# Mutations at the interface of a minibinder with (+)-neomenthol dehydrogenase

## The starting design

The starting design was a 70-residue minibinder that rested its N-terminal loop and third helix against (+)-neomenthol dehydrogenase from Maleae, modelled from a sequence that may cover only part of the enzyme. All structures and binding outcomes described here came from computation, and nothing was measured.

Target sequence: MAEAAKRYAVVTGSNQGIGFGTVKKLAANGIMVVLTSLDEKMGLEAIENLKECGLSDLVVFHQLDVMDPASVASLADFVKTQFGKLDILV

Starting binder sequence: LVIEAESAEEAIKKAYNMLEEDDRAEFLAYVKRKIKEEESEVALMIYFYAFLKAIMRRRAKRAAKKSHHN

Here is the predicted structure of the unmutated complex.
Amino acid sequence: MAEAAKRYAVVTGSNQGIGFGTVKKLAANGIMVVLTSLDEKMGLEAIENLKECGLSDLVVFHQLDVMDPASVASLADFVKTQFGKLDILV
Amino acid sequence: LVIEAESAEEAIKKAYNMLEEDDRAEFLAYVKRKIKEEESEVALMIYFYAFLKAIMRRRAKRAAKKSHHN
């Protein structure tokens, strides 16, 4: 059976600060979260930090620049192909 | 600022309801333009959220200036 109750979130600007705290809170509540960052290196470092907290199984990284249509299209394609839907935007 | 939505239509409704009346026309004009330009529903949801966030940031900045003026 598919995980019908599973929810998927995109958190904008979330490799550090308030956004990172939001990613942690959502993942702790069982929500699958896309952690986004303009910089791939910083985003992957944030993922490594989440492994230390035991939350990395529910968080994936994807690059996002909301000013760049190609970046937005890439993220949208990722969400569609990997999750099939999006439920939460932060 | 959080939007729970499973479709672009739902995201539009929720973002619209979060906005003050004087910002709603600007948001709707943006929505109409983006729907013509973008076919992906998930991409539209991301764009609408990003635009809502920008409007609300501008409004918060405006409110801070108003409190300084008494």
């Amino acid at each position: 059976m598919a995980e019908a109750a599973k929810r998927y979130a995109v958190v904008t600007g979330s490799n550090q600060g308030i956004g990172f705290g939001t990613v942690k809170k959502l993942a702790a509540n069982g929500i699958m979260v896309v952690l986004t960052s303009l910089d791939e290196k910083m985003g992957l470092e944030a993922i490594e930090n989440l492994k230390e907290c035991g939350l990395s199984d529910l968080v994936v990284f994807h690059q996002l620049d909301v000013m760049d249509p190609a970046s937005v299209a890439s993220l949208a394609d990722f969400v569609k192909t990997q999750f099939g839907k999006l439920d939460i935007l932060v | 600022l959080v939007i729970e939505a499973e479709s672009a239509e739902e995201a539009i409704k929720k973002a619209y309801n979060m906005l003050e009346e004087d910002d709603r026309a600007e948001f709707l004009a943006y929505v109409k333009r983006k729907i013509k330009e973008e076919e992906s529903e998930v991409a539209l949801m991301i764009y609408f959220y990003a635009f809502l966030k920008a409007i609300m940031r501008r409004r918060a900045k405006r409110a801070a200036k108003k409190s300084h003026h008494n």

The binder's loop ran alongside the target's C-terminal strand. Binder Ile3 and Ala5 formed backbone hydrogen bonds with target Leu89 and Asp87, respectively, while binder Val2 lay against target Val90 and binder Glu4 made a salt bridge with target Arg7.

Helix 3 covered a largely hydrophobic surface. Its Val42, Met45, Ile46, Tyr47 and Ala50 together met the target's Val66, Val72, Leu75, Ala76, Val79, Leu86 and Leu89. Binder Tyr49 reached the strand, and binder Lys53 hydrogen-bonded to target Thr12.

Each mutant was made from, and compared with, the working design, meaning the best binder up to that point. All mutations were in the binder.

## The N-terminal loop

L1M replaced a leucine that only grazed target Leu89 and Val90. Predicted binding was essentially unchanged, and leucine stayed. Methionine brushed the same residues just as lightly, so the exchange of one flexible hydrophobic side chain for another probably altered little.

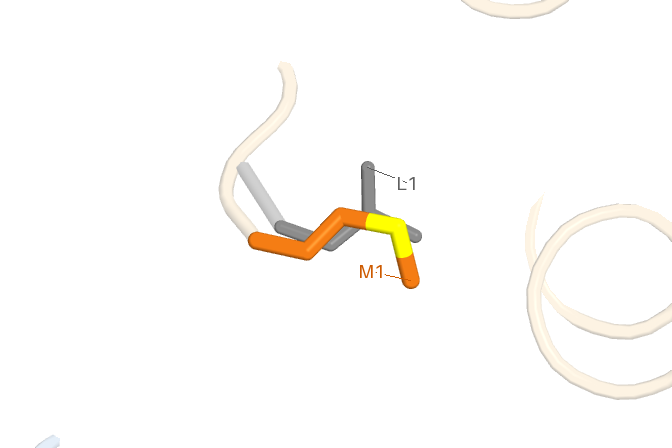
L1M is shown with the old side chain in gray and the new in orange; target residues, blue in the close-ups, are here too distant to be drawn. These views use one predicted model apiece and draw its polar contacts as dashes; some don't hold up in repeat predictions, and the text doesn't count them.

E6F removed a glutamate that sat near the like charge of target Asp87. The mutant was predicted to bind worse and was set aside. It could not be placed reliably on the target. Any relief of repulsion may have been outweighed by putting a large nonpolar ring beside a charged group.

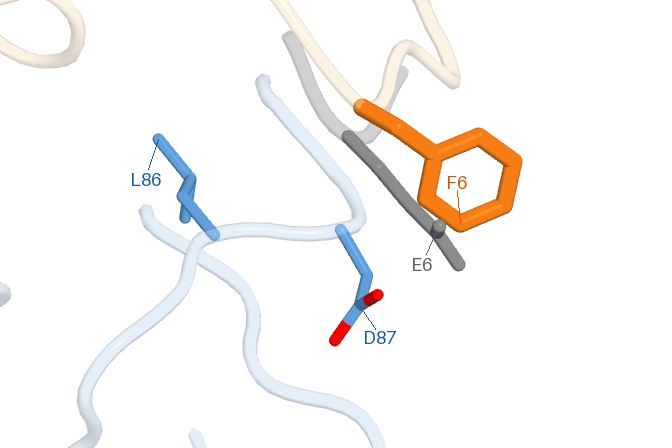
E6F is shown with target Leu86 and Asp87.

## Helix 3 and the hydrophobic surface

V42M lengthened a side chain that nestled among target Ala76, Val79 and Leu86. The predicted effect was negative, so valine remained. No dependable binding mode emerged, although one plausible reading is that methionine was too long for a site suited to compact valine.

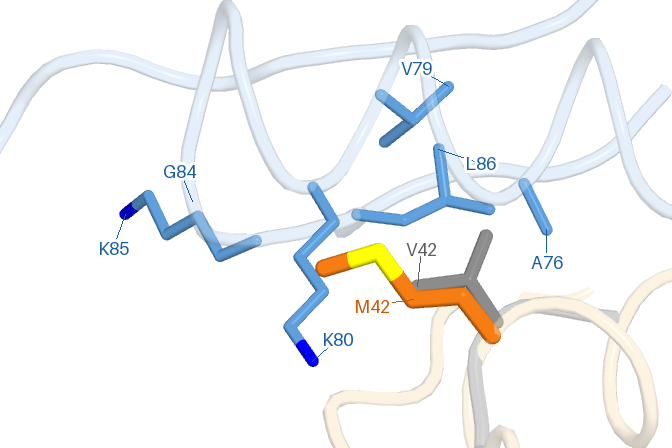
V42M is shown among target residues including Ala76, Val79 and Leu86.

L1F+I3E+I46F+Y47F altered both loop and helix. Leu1 had skimmed the target strand, Ile3 had paired with the backbone of target Leu89, Ile46 had touched target Val72 and Leu75, and Tyr47 had shared Val72. This mutant was a far poorer predicted binder and was discarded. Its position on the target was uncertain. A new charge beside the hydrophobic strand or extra bulk at position 46 could have contributed, but the effects were not separable.

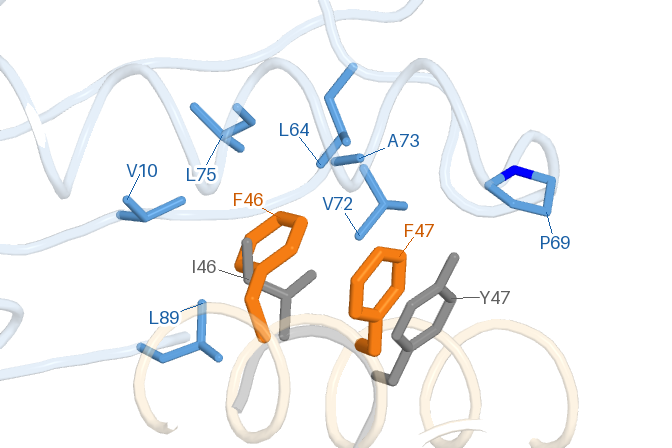
I46F and Y47F are shown with target residues including Leu64, Pro69, Val72 and Leu75.

A43I enlarged an alanine that made only glancing contact with target Val72 and Ala76. The mutant was predicted to bind more weakly, and alanine was retained. The modelling gave no trustworthy arrangement of the complex. A small residue here may have let the helix approach more closely than branched isoleucine allowed.

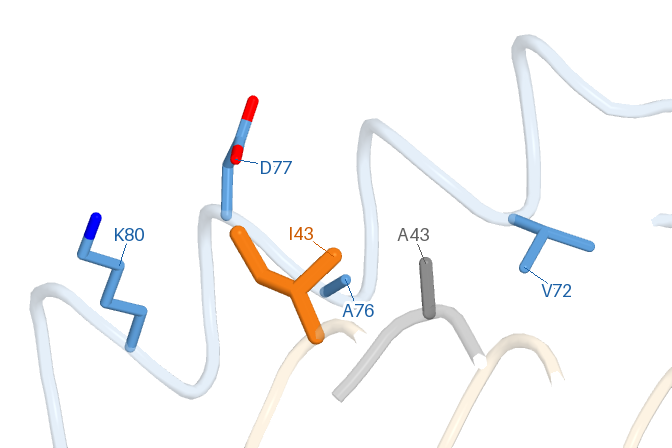
A43I is shown with target Val72, Ala76, Asp77 and Lys80.

Y47K exchanged the ring lying on target Val72 for a flexible, charged chain. The result was a poorer predicted binder, which was dropped. Its contacts could not be assigned with confidence, but lysine presumably made a less suitable cover for the nonpolar valine.

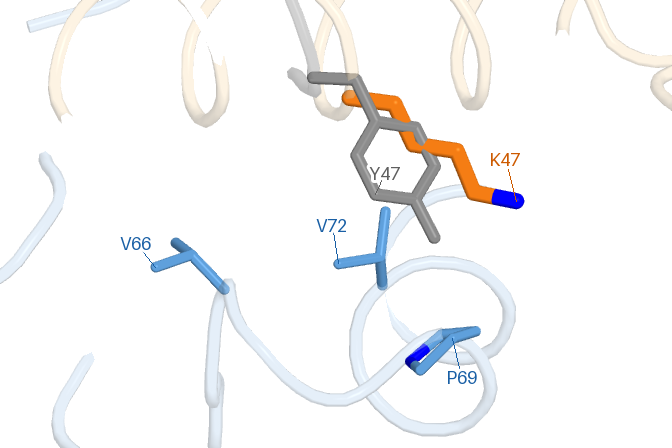
Y47K is shown with target Val66, Pro69 and Val72.

V42L made a conservative change to the valine contacting target Ala76, Val79 and Leu86. This mutant was predicted to bind worse, leaving the working design unchanged. It had no well-defined placement. Together with V42M, the result suggested that hydrophobicity alone was insufficient and that the site preferred valine's short, β-branched shape.

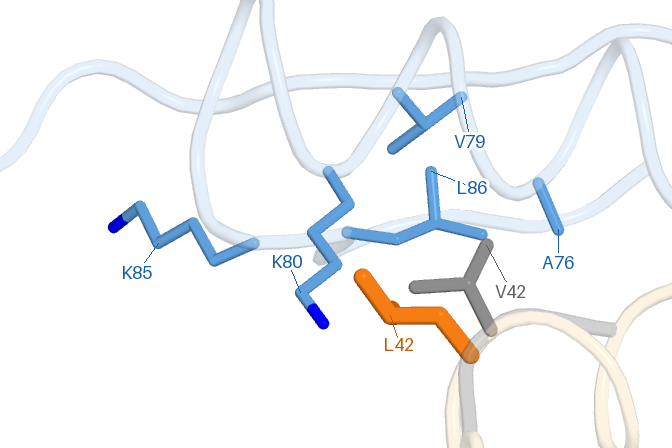
V42L is shown with target residues including Ala76, Val79 and Leu86.

L1R+I46F+Y47A+Y49G replaced the lightly engaged Leu1, the Ile46 and Tyr47 pair over target Val72, and Tyr49, which touched target Thr12, Leu89 and Val90. The predicted effect was strongly negative, and none of the mutations was kept. The chains adopted no convincing arrangement. Removing both tyrosines probably cost packing surface, and glycine tends to destabilize helices, but no single mutation could be blamed.

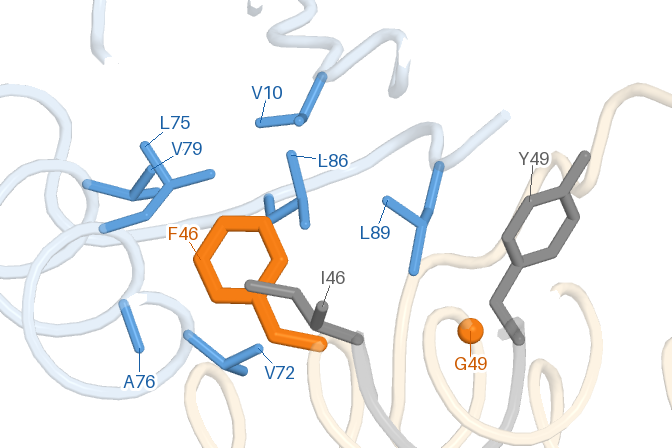
I46F and Y49G are shown with target residues including Val72, Leu75, Leu86 and Leu89.

## Along the target's C-terminal strand

Y49H put a smaller ring in place of the tyrosine lying against target Thr12, Leu89 and Val90. The mutant was predicted to bind better and became the working design. His49 kept the contacts with Leu89 and Val90 but no longer leaned on Thr12. A compact ring may have fitted more comfortably against the end of the strand.

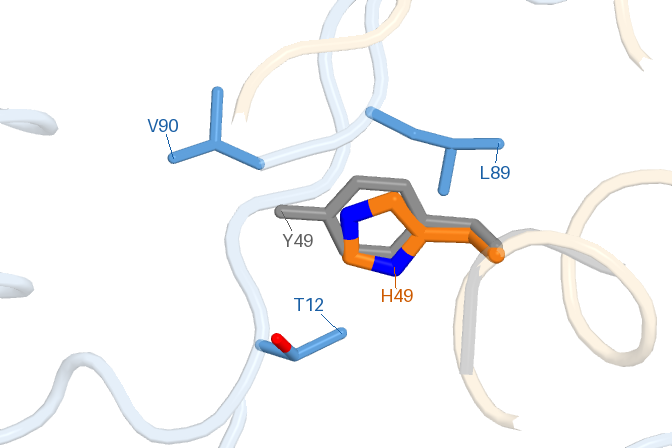
Y49H is shown with target Thr12, Leu89 and Val90.

L1F+E4F+A5E+I46V changed much of the loop and trimmed a helix side chain. Leu1 had grazed the strand, Glu4 had engaged target Arg7 and Ile88, Ala5 had bonded to the backbone of target Asp87, and Ile46 had touched target Val72 and Leu75. The combination was a better predicted binder, and all four mutations were carried forward.

The loop appeared to slip by one residue along the strand. Binder Phe4 took over the backbone bond to target Leu89 from Ile3 and also packed against that leucine. Binder Glu6 assumed the bond to target Asp87, which Glu5 now scarcely reached, and binder Ile3 replaced Val2 against target Val90. Elsewhere, Phe1 met target Ile18, Val46 kept target Val72, and Met45 lost target Leu86. The new pairing may have been worth more than the lost salt bridge, although this mutant alone could not apportion the gain.

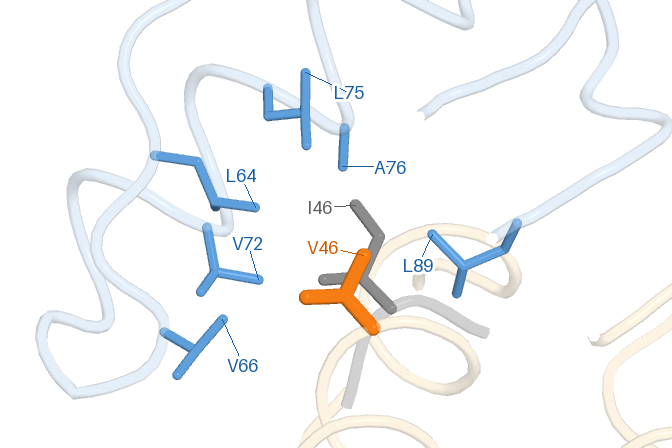
I46V is shown with target residues including Leu64, Val66, Val72 and Leu75.

F4E restored glutamate at the position that now both hydrogen-bonded to and lay against target Leu89. The mutant was predicted to bind far more weakly, so Phe4 stayed. Glu4 made only marginal contact with target Asp87 and Ile88, and the loop slid back, with binder Ile3 bonded to target Leu89 and binder Val2 on target Val90. The bond from Glu6 to target Asp87 and the contact of Phe1 with target Ile18 disappeared. This single reversal suggested that the phenylalanine side chain held the loop in its shifted alignment.

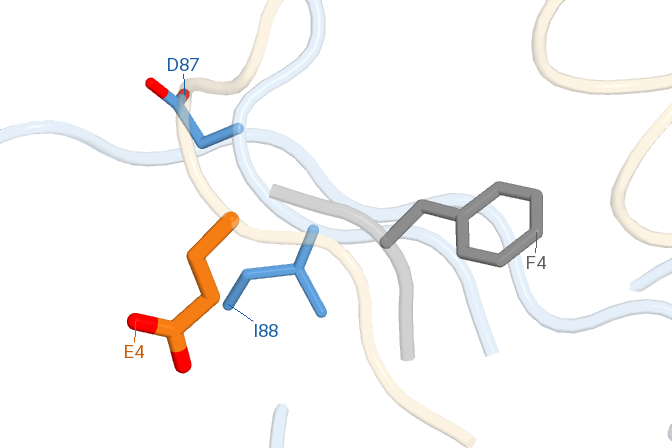
F4E is shown with target Asp87 and Ile88, with the old binder superimposed on the new pose.

E6K reversed the charge of the residue whose backbone bonded to target Asp87. The predicted effect was positive, and Lys6 entered the working design. The backbone bond persisted, so the gain probably came from placing a positive side chain near the aspartate, although no salt bridge was seen. E6F, made before the loop shifted, had removed the acid without supplying a complementary charge.

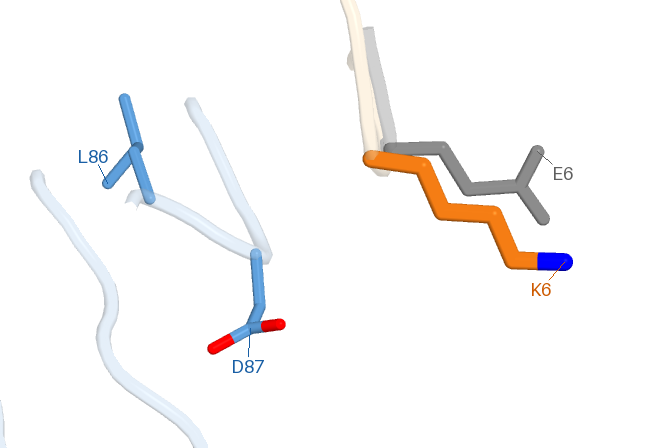
E6K is shown with target Leu86 and Asp87.

## The contact face of helix 3 and the adjoining loop

Y47F removed only the hydroxyl from the tyrosine resting on target Val72. The mutant was predicted to bind much worse and was not adopted. Phe47 still touched Val72 and added target Pro69, so the contacts did not explain the loss. The hydroxyl may have mattered, since the lysine, alanine and phenylalanine tried here all lacked it.

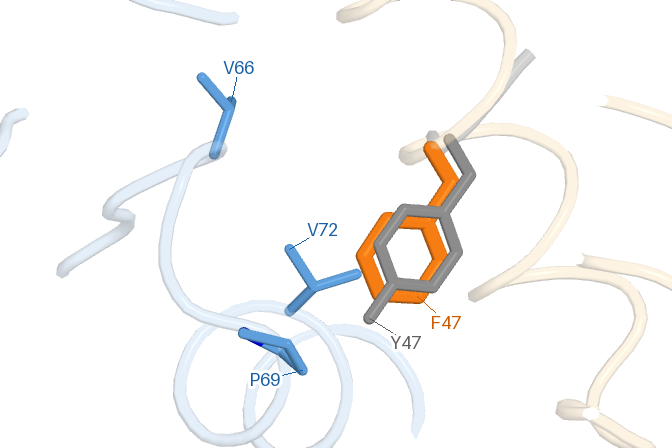
Y47F is shown with target Val66, Pro69 and Val72.

F4Y+S40H+A43S+V46N changed Phe4 on target Leu89, Ser40 at the fringe of target Ala76, Ala43 near target Val72 and Ala76, and Val46, which by then touched target Leu64 and Val72. A much poorer predicted binder resulted, and the working design stood. No reliable complex was obtained. Polar asparagine would be costly to bury against leucine and valine, but the other mutations could also have been responsible.

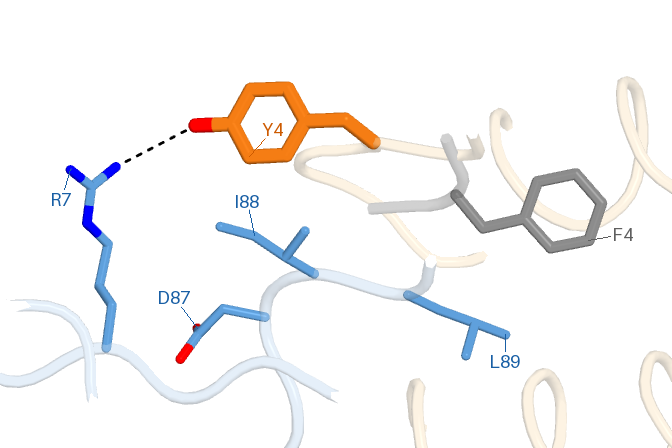
F4Y is shown with target Arg7, Asp87, Ile88 and Leu89.

I3V+V42Y+Y47W+A50L shortened Ile3, which lay on target Val90, and enlarged three helix residues: Val42 among target Ala76, Val79 and Leu86, Tyr47 on target Val72, and Ala50 on target Val66. The predicted effect was large and negative, and the set was rejected.

The enlarged residues kept their partners. Tyr42 also reached target Lys80 and Lys85 and hydrogen-bonded to the target backbone at Gly84 and Lys85, while Trp47 added target Pro69. In the loop, however, Val3 moved to target Ile88, Phe1 lost a contact with target Val90, and Lys6 lost its bond to target Asp87. A bulkier helix face may have gained contacts at the loop's expense, though I3V could itself have disturbed the pairing.

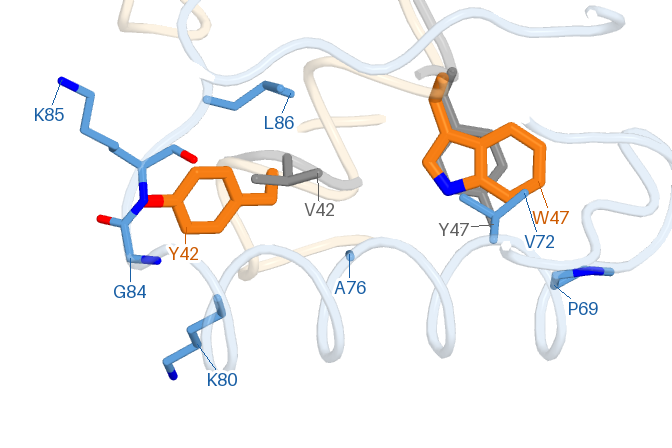
V42Y and Y47W are shown with target residues including Pro69, Val72, Ala76, Gly84 and Lys85.

## Around target Val90

H49V replaced the ring that contacted target Leu89 and Val90 with a short, branched side chain. The mutant was predicted to bind far worse, and histidine was kept. Val49 touched Leu89 but no longer Val90. Histidine seemed to offer a useful intermediate size, spanning both residues without the bulk of tyrosine.

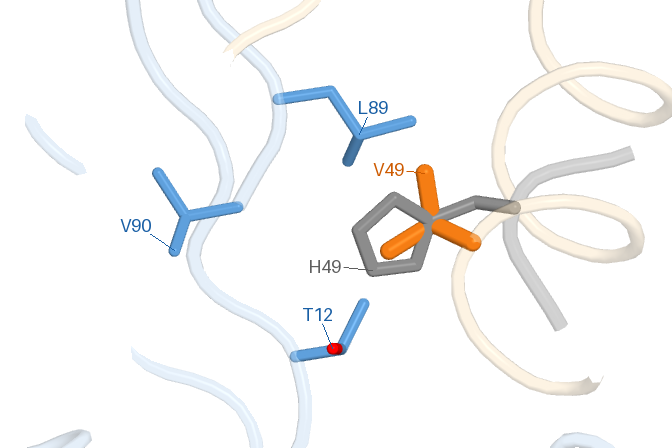
H49V is shown with target Thr12, Leu89 and Val90.

F1L returned leucine to the first position, where phenylalanine lay against target Ile18 and Val90. This mutant was predicted to bind more tightly and became the working design. Leu1 kept Val90 and gave up Ile18, so the contacts offered no clear explanation. The result did suggest that L1F had been a passenger in the earlier combination that introduced it.

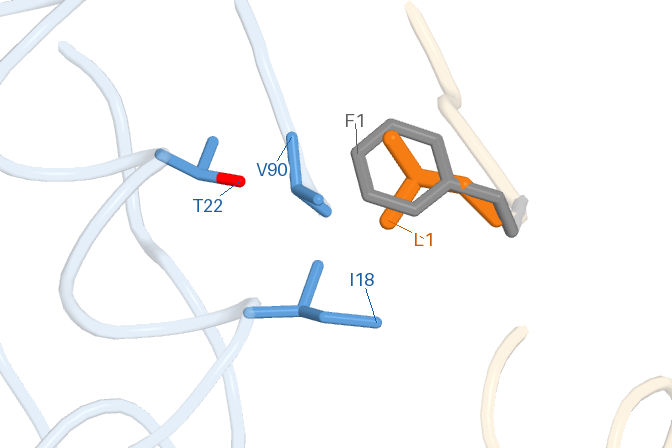
F1L is shown with target Ile18, Thr22 and Val90.

## The whole interface

The best design overall was E4F+A5E+E6K+I46V+Y49H relative to the start. It was predicted to bind far better than the starting design, and its interface was modelled with confidence.

Final binder sequence: LVIFEKSAEEAIKKAYNMLEEDDRAEFLAYVKRKIKEEESEVALMVYFHAFLKAIMRRRAKRAAKKSHHN

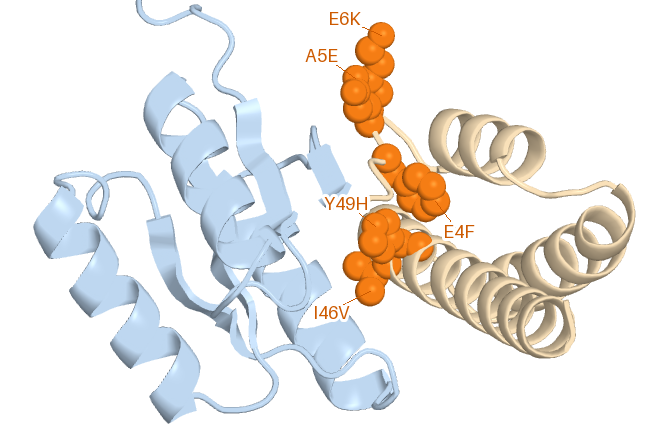
The final complex is shown with the target in pale blue, the binder in pale orange, and side chains that differ from the start as orange spheres.

Along the target strand, the predictions favored a binder loop that paired its backbone with target Leu89 through position 4 and with target Asp87 through position 6. Phenylalanine was strongly preferred to glutamate at position 4, and lysine was preferred to glutamate at position 6. Aliphatic Leu1 and Ile3 covered target Val90, while His49 supplied a compact ring against target Leu89 and Val90.

On helix 3, the predictions favored Val42 against target Ala76, Val79 and Leu86, a small Ala43 beside it, and tyrosine specifically at position 47 over target Val72. Small nonpolar residues completed the face, with Val46 on target Leu64 and Val72 and Ala50 on target Val66, although neither position was varied alone. The predictions argued against enlarging positions 42 or 43, replacing Tyr47 even with phenylalanine, shrinking position 49 to valine, or putting phenylalanine at position 6. Compact helix packing and a well-aligned loop appeared to matter more for predicted binding than extra contacts from larger side chains.